The target is the molybdopterin synthase sulfur carrier subunit from Basidiomycota.

Target sequence: MPSTPTVTVLYFAAASTATGLNSEEIELPTPRPFKLSSLSNLLISRYPGKGLEKVLESSQWSVDAEMVDNPDETVLTGGEEVAVICPVSGG

Starting minibinder: SLRRRTLNKHQRYLRRIQRGEVSDREAMRIIEAVERDLIRLRDNGVISEKSFNQYMFAAGVAAASPNNILGATAYLLKLVIKHLSR

Structure prediction before any mutation:
Amino acid sequence: MPSTPTVTVLYFAAASTATGLNSEEIELPTPRPFKLSSLSNLLISRYPGKGLEKVLESSQWSVDAEMVDNPDETVLTGGEEVAVICPVSGG
Amino acid sequence: SLRRRTLNKHQRYLRRIQRGEVSDREAMRIIEAVERDLIRLRDNGVISEKSFNQYMFAAGVAAASPNNILGATAYLLKLVIKHLSR
Repeated sequence: MPSTPTVTVLYFAAASTATGLNSEEIELPTPRPFKLSSLSNLLISRYPGKGLEKVLESSQWSVDAEMVDNPDETVLTGGEEVAVICPVSGG
Repeated sequence: SLRRRTLNKHQRYLRRIQRGEVSDREAMRIIEAVERDLIRLRDNGVISEKSFNQYMFAAGVAAASPNNILGATAYLLKLVIKHLSR
């Protein structure tokens, strides 16, 4: 049976705190093509009430160690490493 | 060249982290070295102001990753290595 494509999401700083994880494997749902902006929405729905929406709103993203200019134009097909690079709150 | 020397330096840091040879304190020193290298790269026109700002932002994130500074430092290095390998 073919497996559902997945991506690995890396969490740092506030995103790691909000999720309780350093990394997570996420199955890519239909419909395709699946955009990076859709992944952001998926993650928010998985961690309700953890402040993740605010963290992701202000974050930069990378896919396979390349910084992303526009998540709405970035397509994920499976096997990518996606990092949430969130701002650091000053003390 | 500055580009090649910096690439090789960051690759050595990454390999040491991957081999488990770097403490959390040492990881902080590596982040600081990466920040200094990014300034040098920008000042010499090797990277754009946009790229400089993105990687300095990522360095700050790595420094503020209390439960995974080694993983965050490694990822910072991967970002810069990928860029300089172009």

Every structure and binding effect here is computed, not measured.

Round 1. What happens when the binder's Phe57 changes to Tyr and Ala58 to Gly?

Result: Predicted affinity is lower, so the starting design remains the reference, the best so far. Tyr57, in helix 3, keeps the packing against the target's Gln60, Ile85, Cys86 and Pro87 and adds a hydrogen bond to Ile85's backbone. Binder Lys78 gains a salt bridge to target Glu81. These gains don't explain the decline; glycine may destabilize the helix.

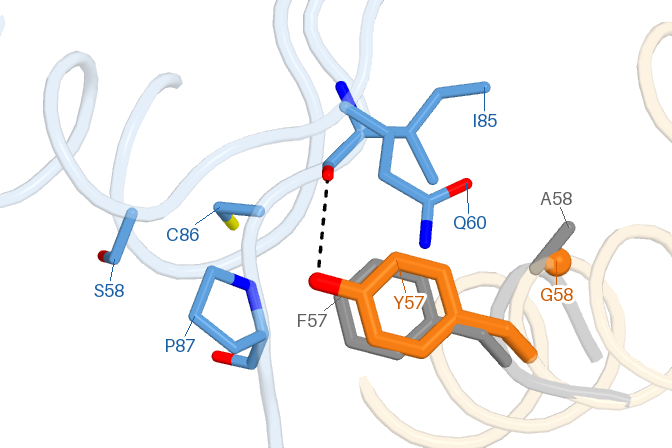
Phe57 to Tyr and Ala58 to Gly near target Gln60, Ile85 and Pro87, with old side chains gray, new ones orange and target residues blue. In every panel, a dashed line is a polar contact in that particular model; only those that persist from model to model count as bonds in the text.

Round 2. How do Val61 to Met and Arg86 to Lys fare in the binder?

Result: The pair is predicted to improve binding and becomes the reference. Val61, in helix 3, rests on the target's Ile85; the longer, flexible methionine also reaches Phe12 and Cys86, plausibly filling this nonpolar patch better. Terminal Lys86 only grazes target Glu66, though neither substitution is tested alone.

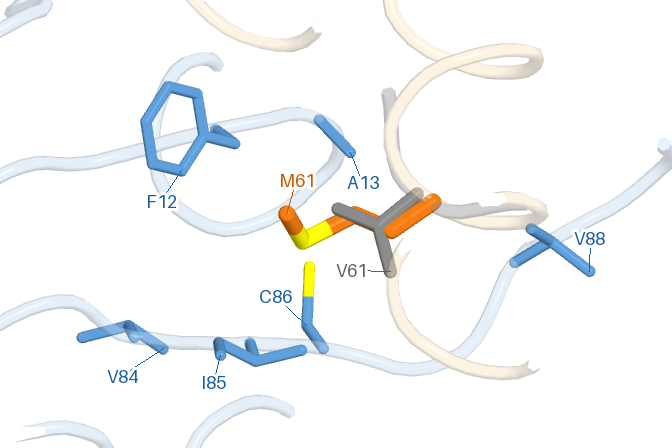
Val61 to Met beside target Phe12, Ile85 and Cys86.

Round 3. What about the binder's Gln54 to Phe with Lys82 to Arg?

Result: Predicted affinity is essentially unchanged, and the reference stays. Phe54 extends helix 3's packing from the target's Met67 to Gln60 and Ile85. In helix 4, Arg82 keeps the salt bridge to target Glu66 but loses the hydrogen bond to Asp64's backbone. Gain and loss may cancel.

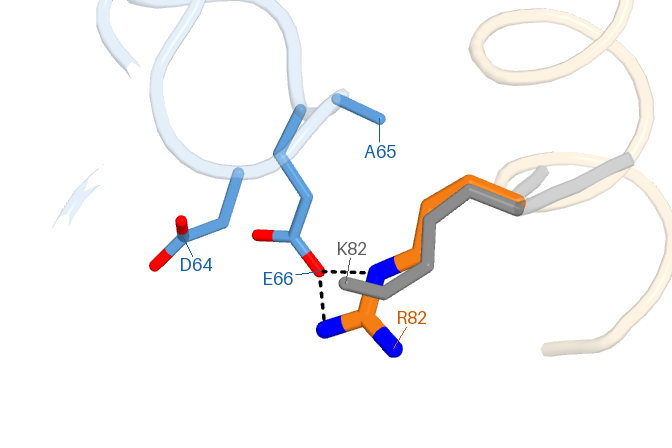
Lys82 to Arg beside target Asp64, Ala65 and Glu66.

Round 4. Suppose the binder's Phe57 changes to Ile and Ala72 to Leu?

Result: This variant is expected to be a much weaker binder and is dropped. Shorter, branched Ile57 holds the target's Pro87 but loses Gln60, Ile85 and Cys86. Leu72, in helix 4, still meets target Phe12, perhaps too tightly, while binder Asn68 leaves target Asn22.

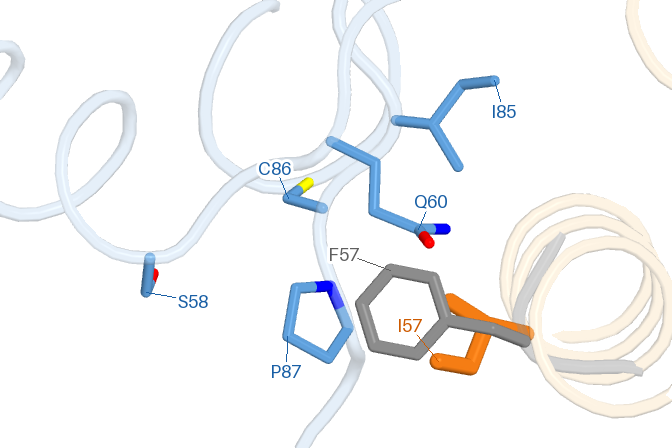
Phe57 to Ile near target Gln60, Ile85 and Pro87.

Round 5. What if Ala72 to Leu accompanies Lys78 to Val in the binder?

Result: The calculation strongly disfavors the pair, and the reference stands. No reliable bound arrangement emerges, so new contacts cannot be read. In the reference, Ala72 sits against the target's Phe12, while Lys78 only brushes Ala65 and Glu81. Leucine's second setback suggests little room at position 72.

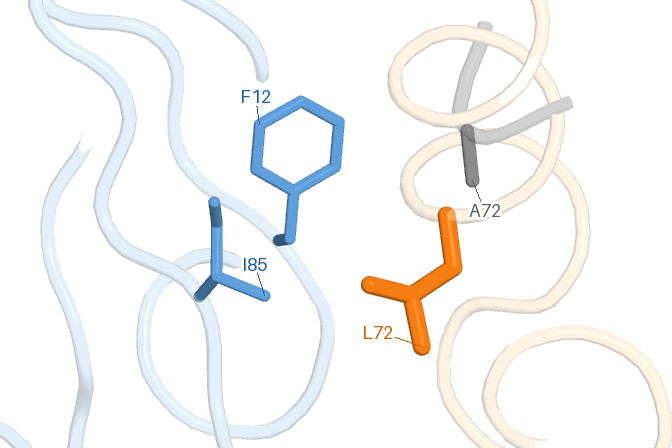
Ala72 to Leu near target Phe12 and Ile85.

Round 6. What follows from Tyr75 to Phe and Leu79 to Lys in the binder's helix 4?

Result: Predicted affinity is far lower, with no dependable docking, and both are discarded. Tyr75 packs against the target's Leu10, Phe12, Ser62 and Ala83 and hydrogen-bonds to Ser62 and Ala65's backbone. Phenylalanine lacks the necessary hydroxyl. Lysine brings charge where Leu79 meets the target's nonpolar Ala65 and Met67. Either could be costly.

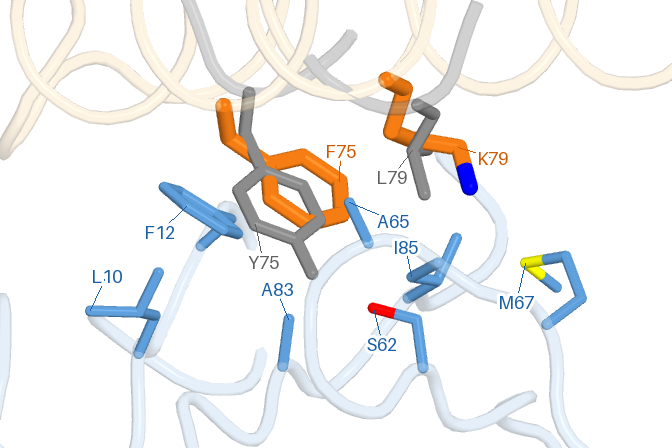
Tyr75 to Phe and Leu79 to Lys near target Phe12, Ser62, Ala65 and Met67.

Round 7. How does the binder respond to Gln54 to Phe, Leu79 to Pro and Lys86 to Arg?

Result: The set is predicted to impair binding severely and is not kept. Phe54 adds packing on target Gln60, and Arg86 forms a salt bridge with target Glu66. Pro79 retains the target's Ala65 but loses Met67. Proline, which disrupts helical hydrogen bonding, is the likeliest cause.

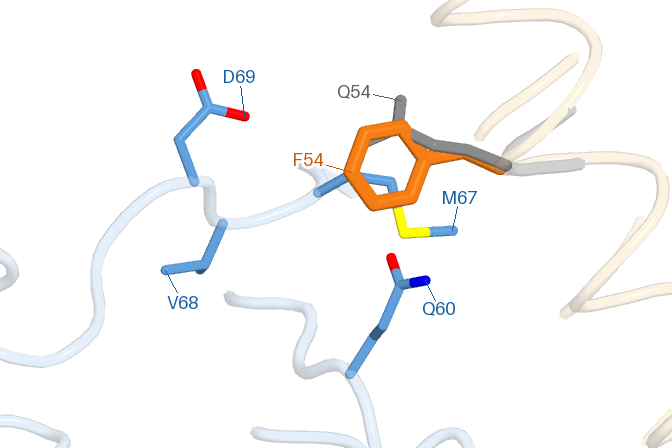
Gln54 to Phe near target Gln60 and Met67.

Round 8. What do the binder's Asn68 to Thr and Lys78 to Phe bring?

Result: A weaker binder is expected, so the reference holds. Loop residue 68 trades packing on the target's Asn22 for a hydrogen bond to Ala13's backbone. Phe78 settles against target Ala65, while binder Tyr75 loses its hydrogen bond to that residue, a loss that may outweigh the additions.

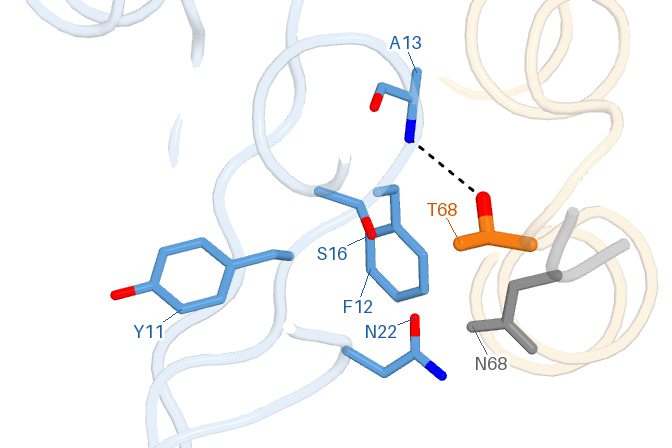
Asn68 to Thr near target Ala13 and Asn22.

Round 9. What if the binder takes Phe57 to His, Met61 to Ile and Lys78 to Tyr?

Result: The combination is heavily disfavored by the calculation and set aside. Its placement on the target is uncertain. Polar histidine and shorter isoleucine may cover the target's Ile85 and Cys86 less well than Phe57 and Met61 do, but their effects cannot be separated from Tyr78's.

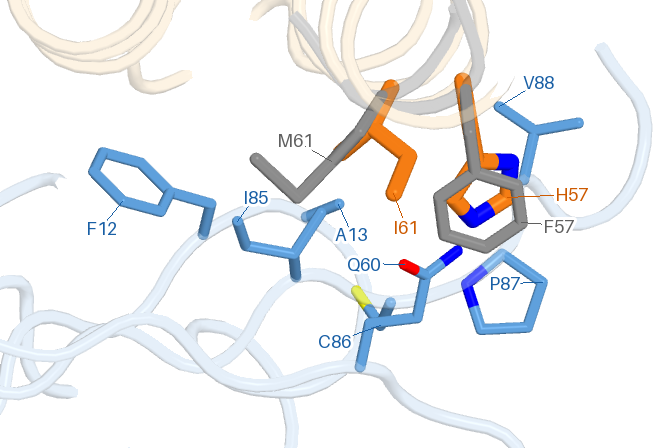
Met61 to Ile and Phe57 to His, laid onto the earlier design's pose, near target Phe12, Ile85 and Cys86.

Round 10. Where do His10 to Tyr, Phe57 to Met and Leu79 to Met leave the binder?

Result: Predicted affinity is higher, making this the reference. Tyr10, in helix 1, makes no lasting target contact. Met57 packs on the target's Gln60 and Pro87, less broadly than phenylalanine, and Met79 exchanges target Met67 for Ile85. Binder Gln54 gains a hydrogen bond to target Gln60, and binder Tyr75 now packs on target Ala65. Flexible methionines may let their neighbours settle.

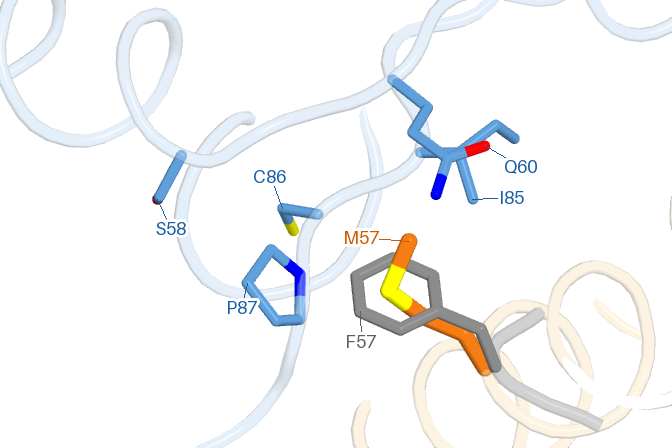
Phe57 to Met near target Gln60, Ile85 and Pro87.

Round 11. Do the binder's Gln11 to Glu, Arg40 to Glu and Met79 to Leu matter?

Result: The calculation has no clear preference, and the reference stays. The glutamates, in helices 1 and 2, do not engage the target. Leu79 returns from target Ile85 to Met67, and binder Tyr75 stops packing on target Ala65. Either nonpolar residue seems acceptable at position 79.

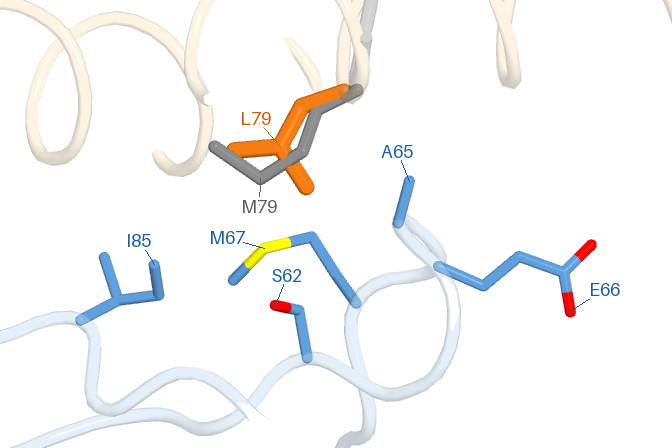
Met79 to Leu near target Ala65, Met67 and Ile85.

Round 12. And Leu7 to Lys with Gln11 to Glu and Met79 to Leu in the binder?

Result: Binding is predicted to be similar, so nothing is carried forward. Lys7 and Glu11 have no steady target partner, and Leu79 repeats its shift. Binder Tyr55 picks up target Met67 and binder Met57 reaches target Cys86, without evident net benefit.

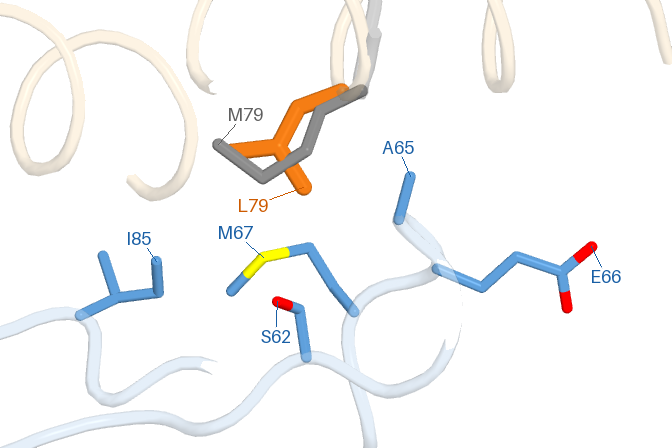
Met79 to Leu near target Ser62, Ala65 and Met67.

Round 13. What comes of the binder's Ala58 to Leu, Ala72 to Val and Tyr75 to Phe?

Result: Predicted affinity falls sharply, and all are rejected. Leu58 packs on target Ile85 and Val72 on target Phe12, but Phe75 forfeits the hydrogen bonds to the target's Ser62 and Ala65. Binder Met57 loses target Gln60, and binder Met61 loses target Ile85 and Cys86. Added bulk may displace helix 3, compounding the missing hydroxyl.

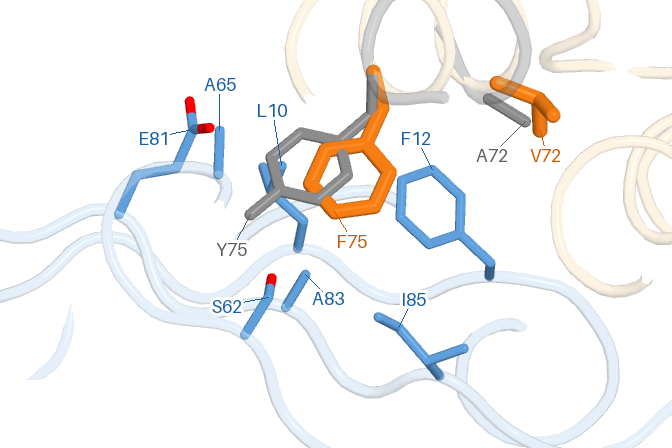
Tyr75 to Phe and Ala72 to Val near target Leu10, Phe12 and Ser62.

Round 14. What happens with the binder's Pro66 to Asn and Met79 to Leu?

Result: This variant is expected to be a stronger binder and becomes the reference. Leu79 again packs on the target's Ala65 and Met67, and binder Met57 regains target Cys86. Both shifts appear in round 12 without benefit, pointing tentatively to Asn66. Like proline, it makes no steady target contact, so it may act by relaxing its loop.

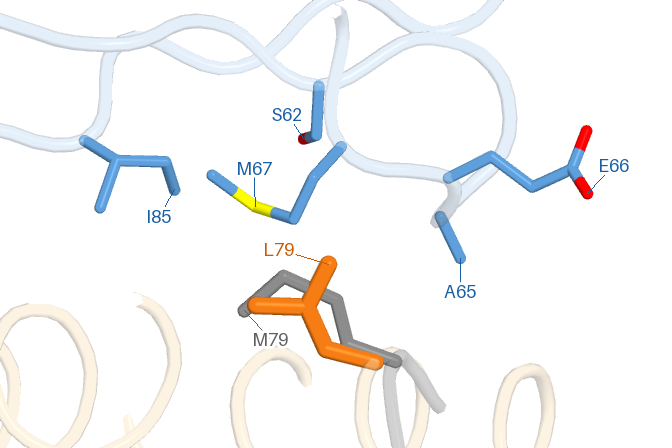
Met79 to Leu beside target Ala65, Glu66 and Met67.

Round 15. How about Ser65 to Ile and Asn68 to Thr in that binder loop?

Result: These substitutions are predicted to impair binding greatly and are left behind. Ile65 packs on the target's Phe12 and Ala13 but cannot make serine's hydrogen bond to Ala13's backbone. Thr68 hardly reaches target Asn22, and binder Gln54 loses its bond to target Gln60. Extra packing apparently cannot replace these polar contacts.

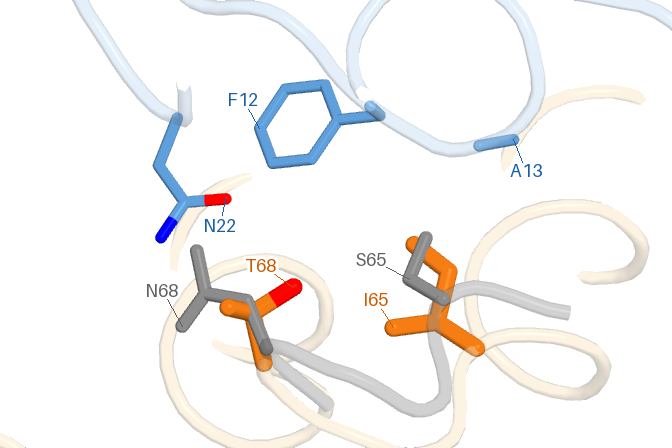
Ser65 to Ile and Asn68 to Thr near target Phe12, Ala13 and Asn22.

Round 16. What do Gly60 to Ile and Met61 to Phe do in the binder's helix 3?

Result: Predicted affinity is much lower, and the reference stands. Ile60 packs on target Val88, and Phe61 adds target Ala13 to methionine's contacts. However, binder Gln54 loses its bond to target Gln60, and binder Met57 leaves target Gln60 and Ile85. The larger side chains may lever the helix away.

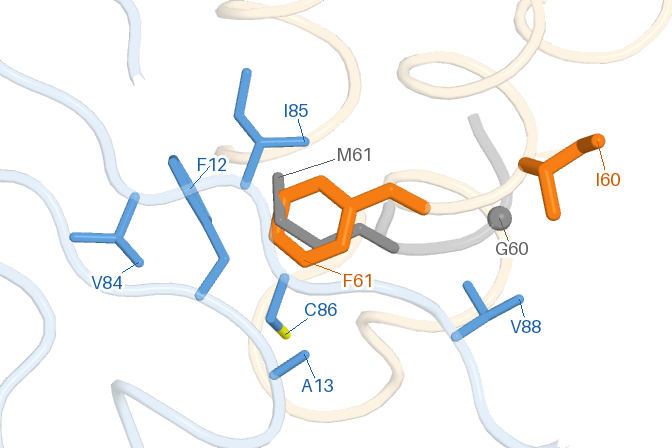
Met61 to Phe and Gly60 to Ile near target Phe12, Ala13 and Val88.

The best design overall comes from round 14, with a confidently modelled interface and far higher predicted affinity than the start. It carries His10 to Tyr, Phe57 to Met, Val61 to Met, Pro66 to Asn and Arg86 to Lys.

Final sequence: SLRRRTLNKYQRYLRRIQRGEVSDREAMRIIEAVERDLIRLRDNGVISEKSFNQYMMAAGMAAASNNNILGATAYLLKLVIKHLSK

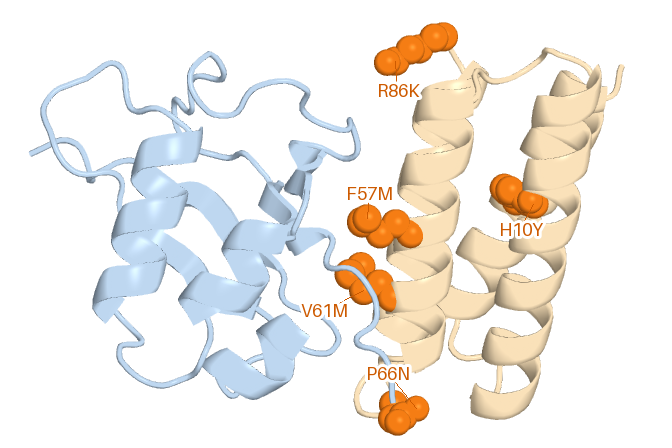
The final complex, with the target pale blue, the binder pale orange and side chains that differ from the start as orange spheres.

The predictions favor flexible, nonpolar methionines at binder positions 57 and 61, covering the target's Phe12, Ile85, Cys86 and Pro87. In the binder's helix 4, they favor small Ala72 against target Phe12, Tyr75 with its hydroxyl bonded to target Ser62 and Ala65, and leucine or methionine at 79 beside target Ala65. The binder's polar Gln54, Ser65 and Asn68 meet the target's Gln60, Ala13 and Asn22, respectively, while binder Lys50 and Lys82 engage target Asp69 and Asp64.

Although substitutions are always tested in combination, the predictions argue against enlarging binder positions 60 or 72, removing the hydroxyls at 65 or 75, and putting charge or proline at 79. Added contacts tend not to help when established ones are lost.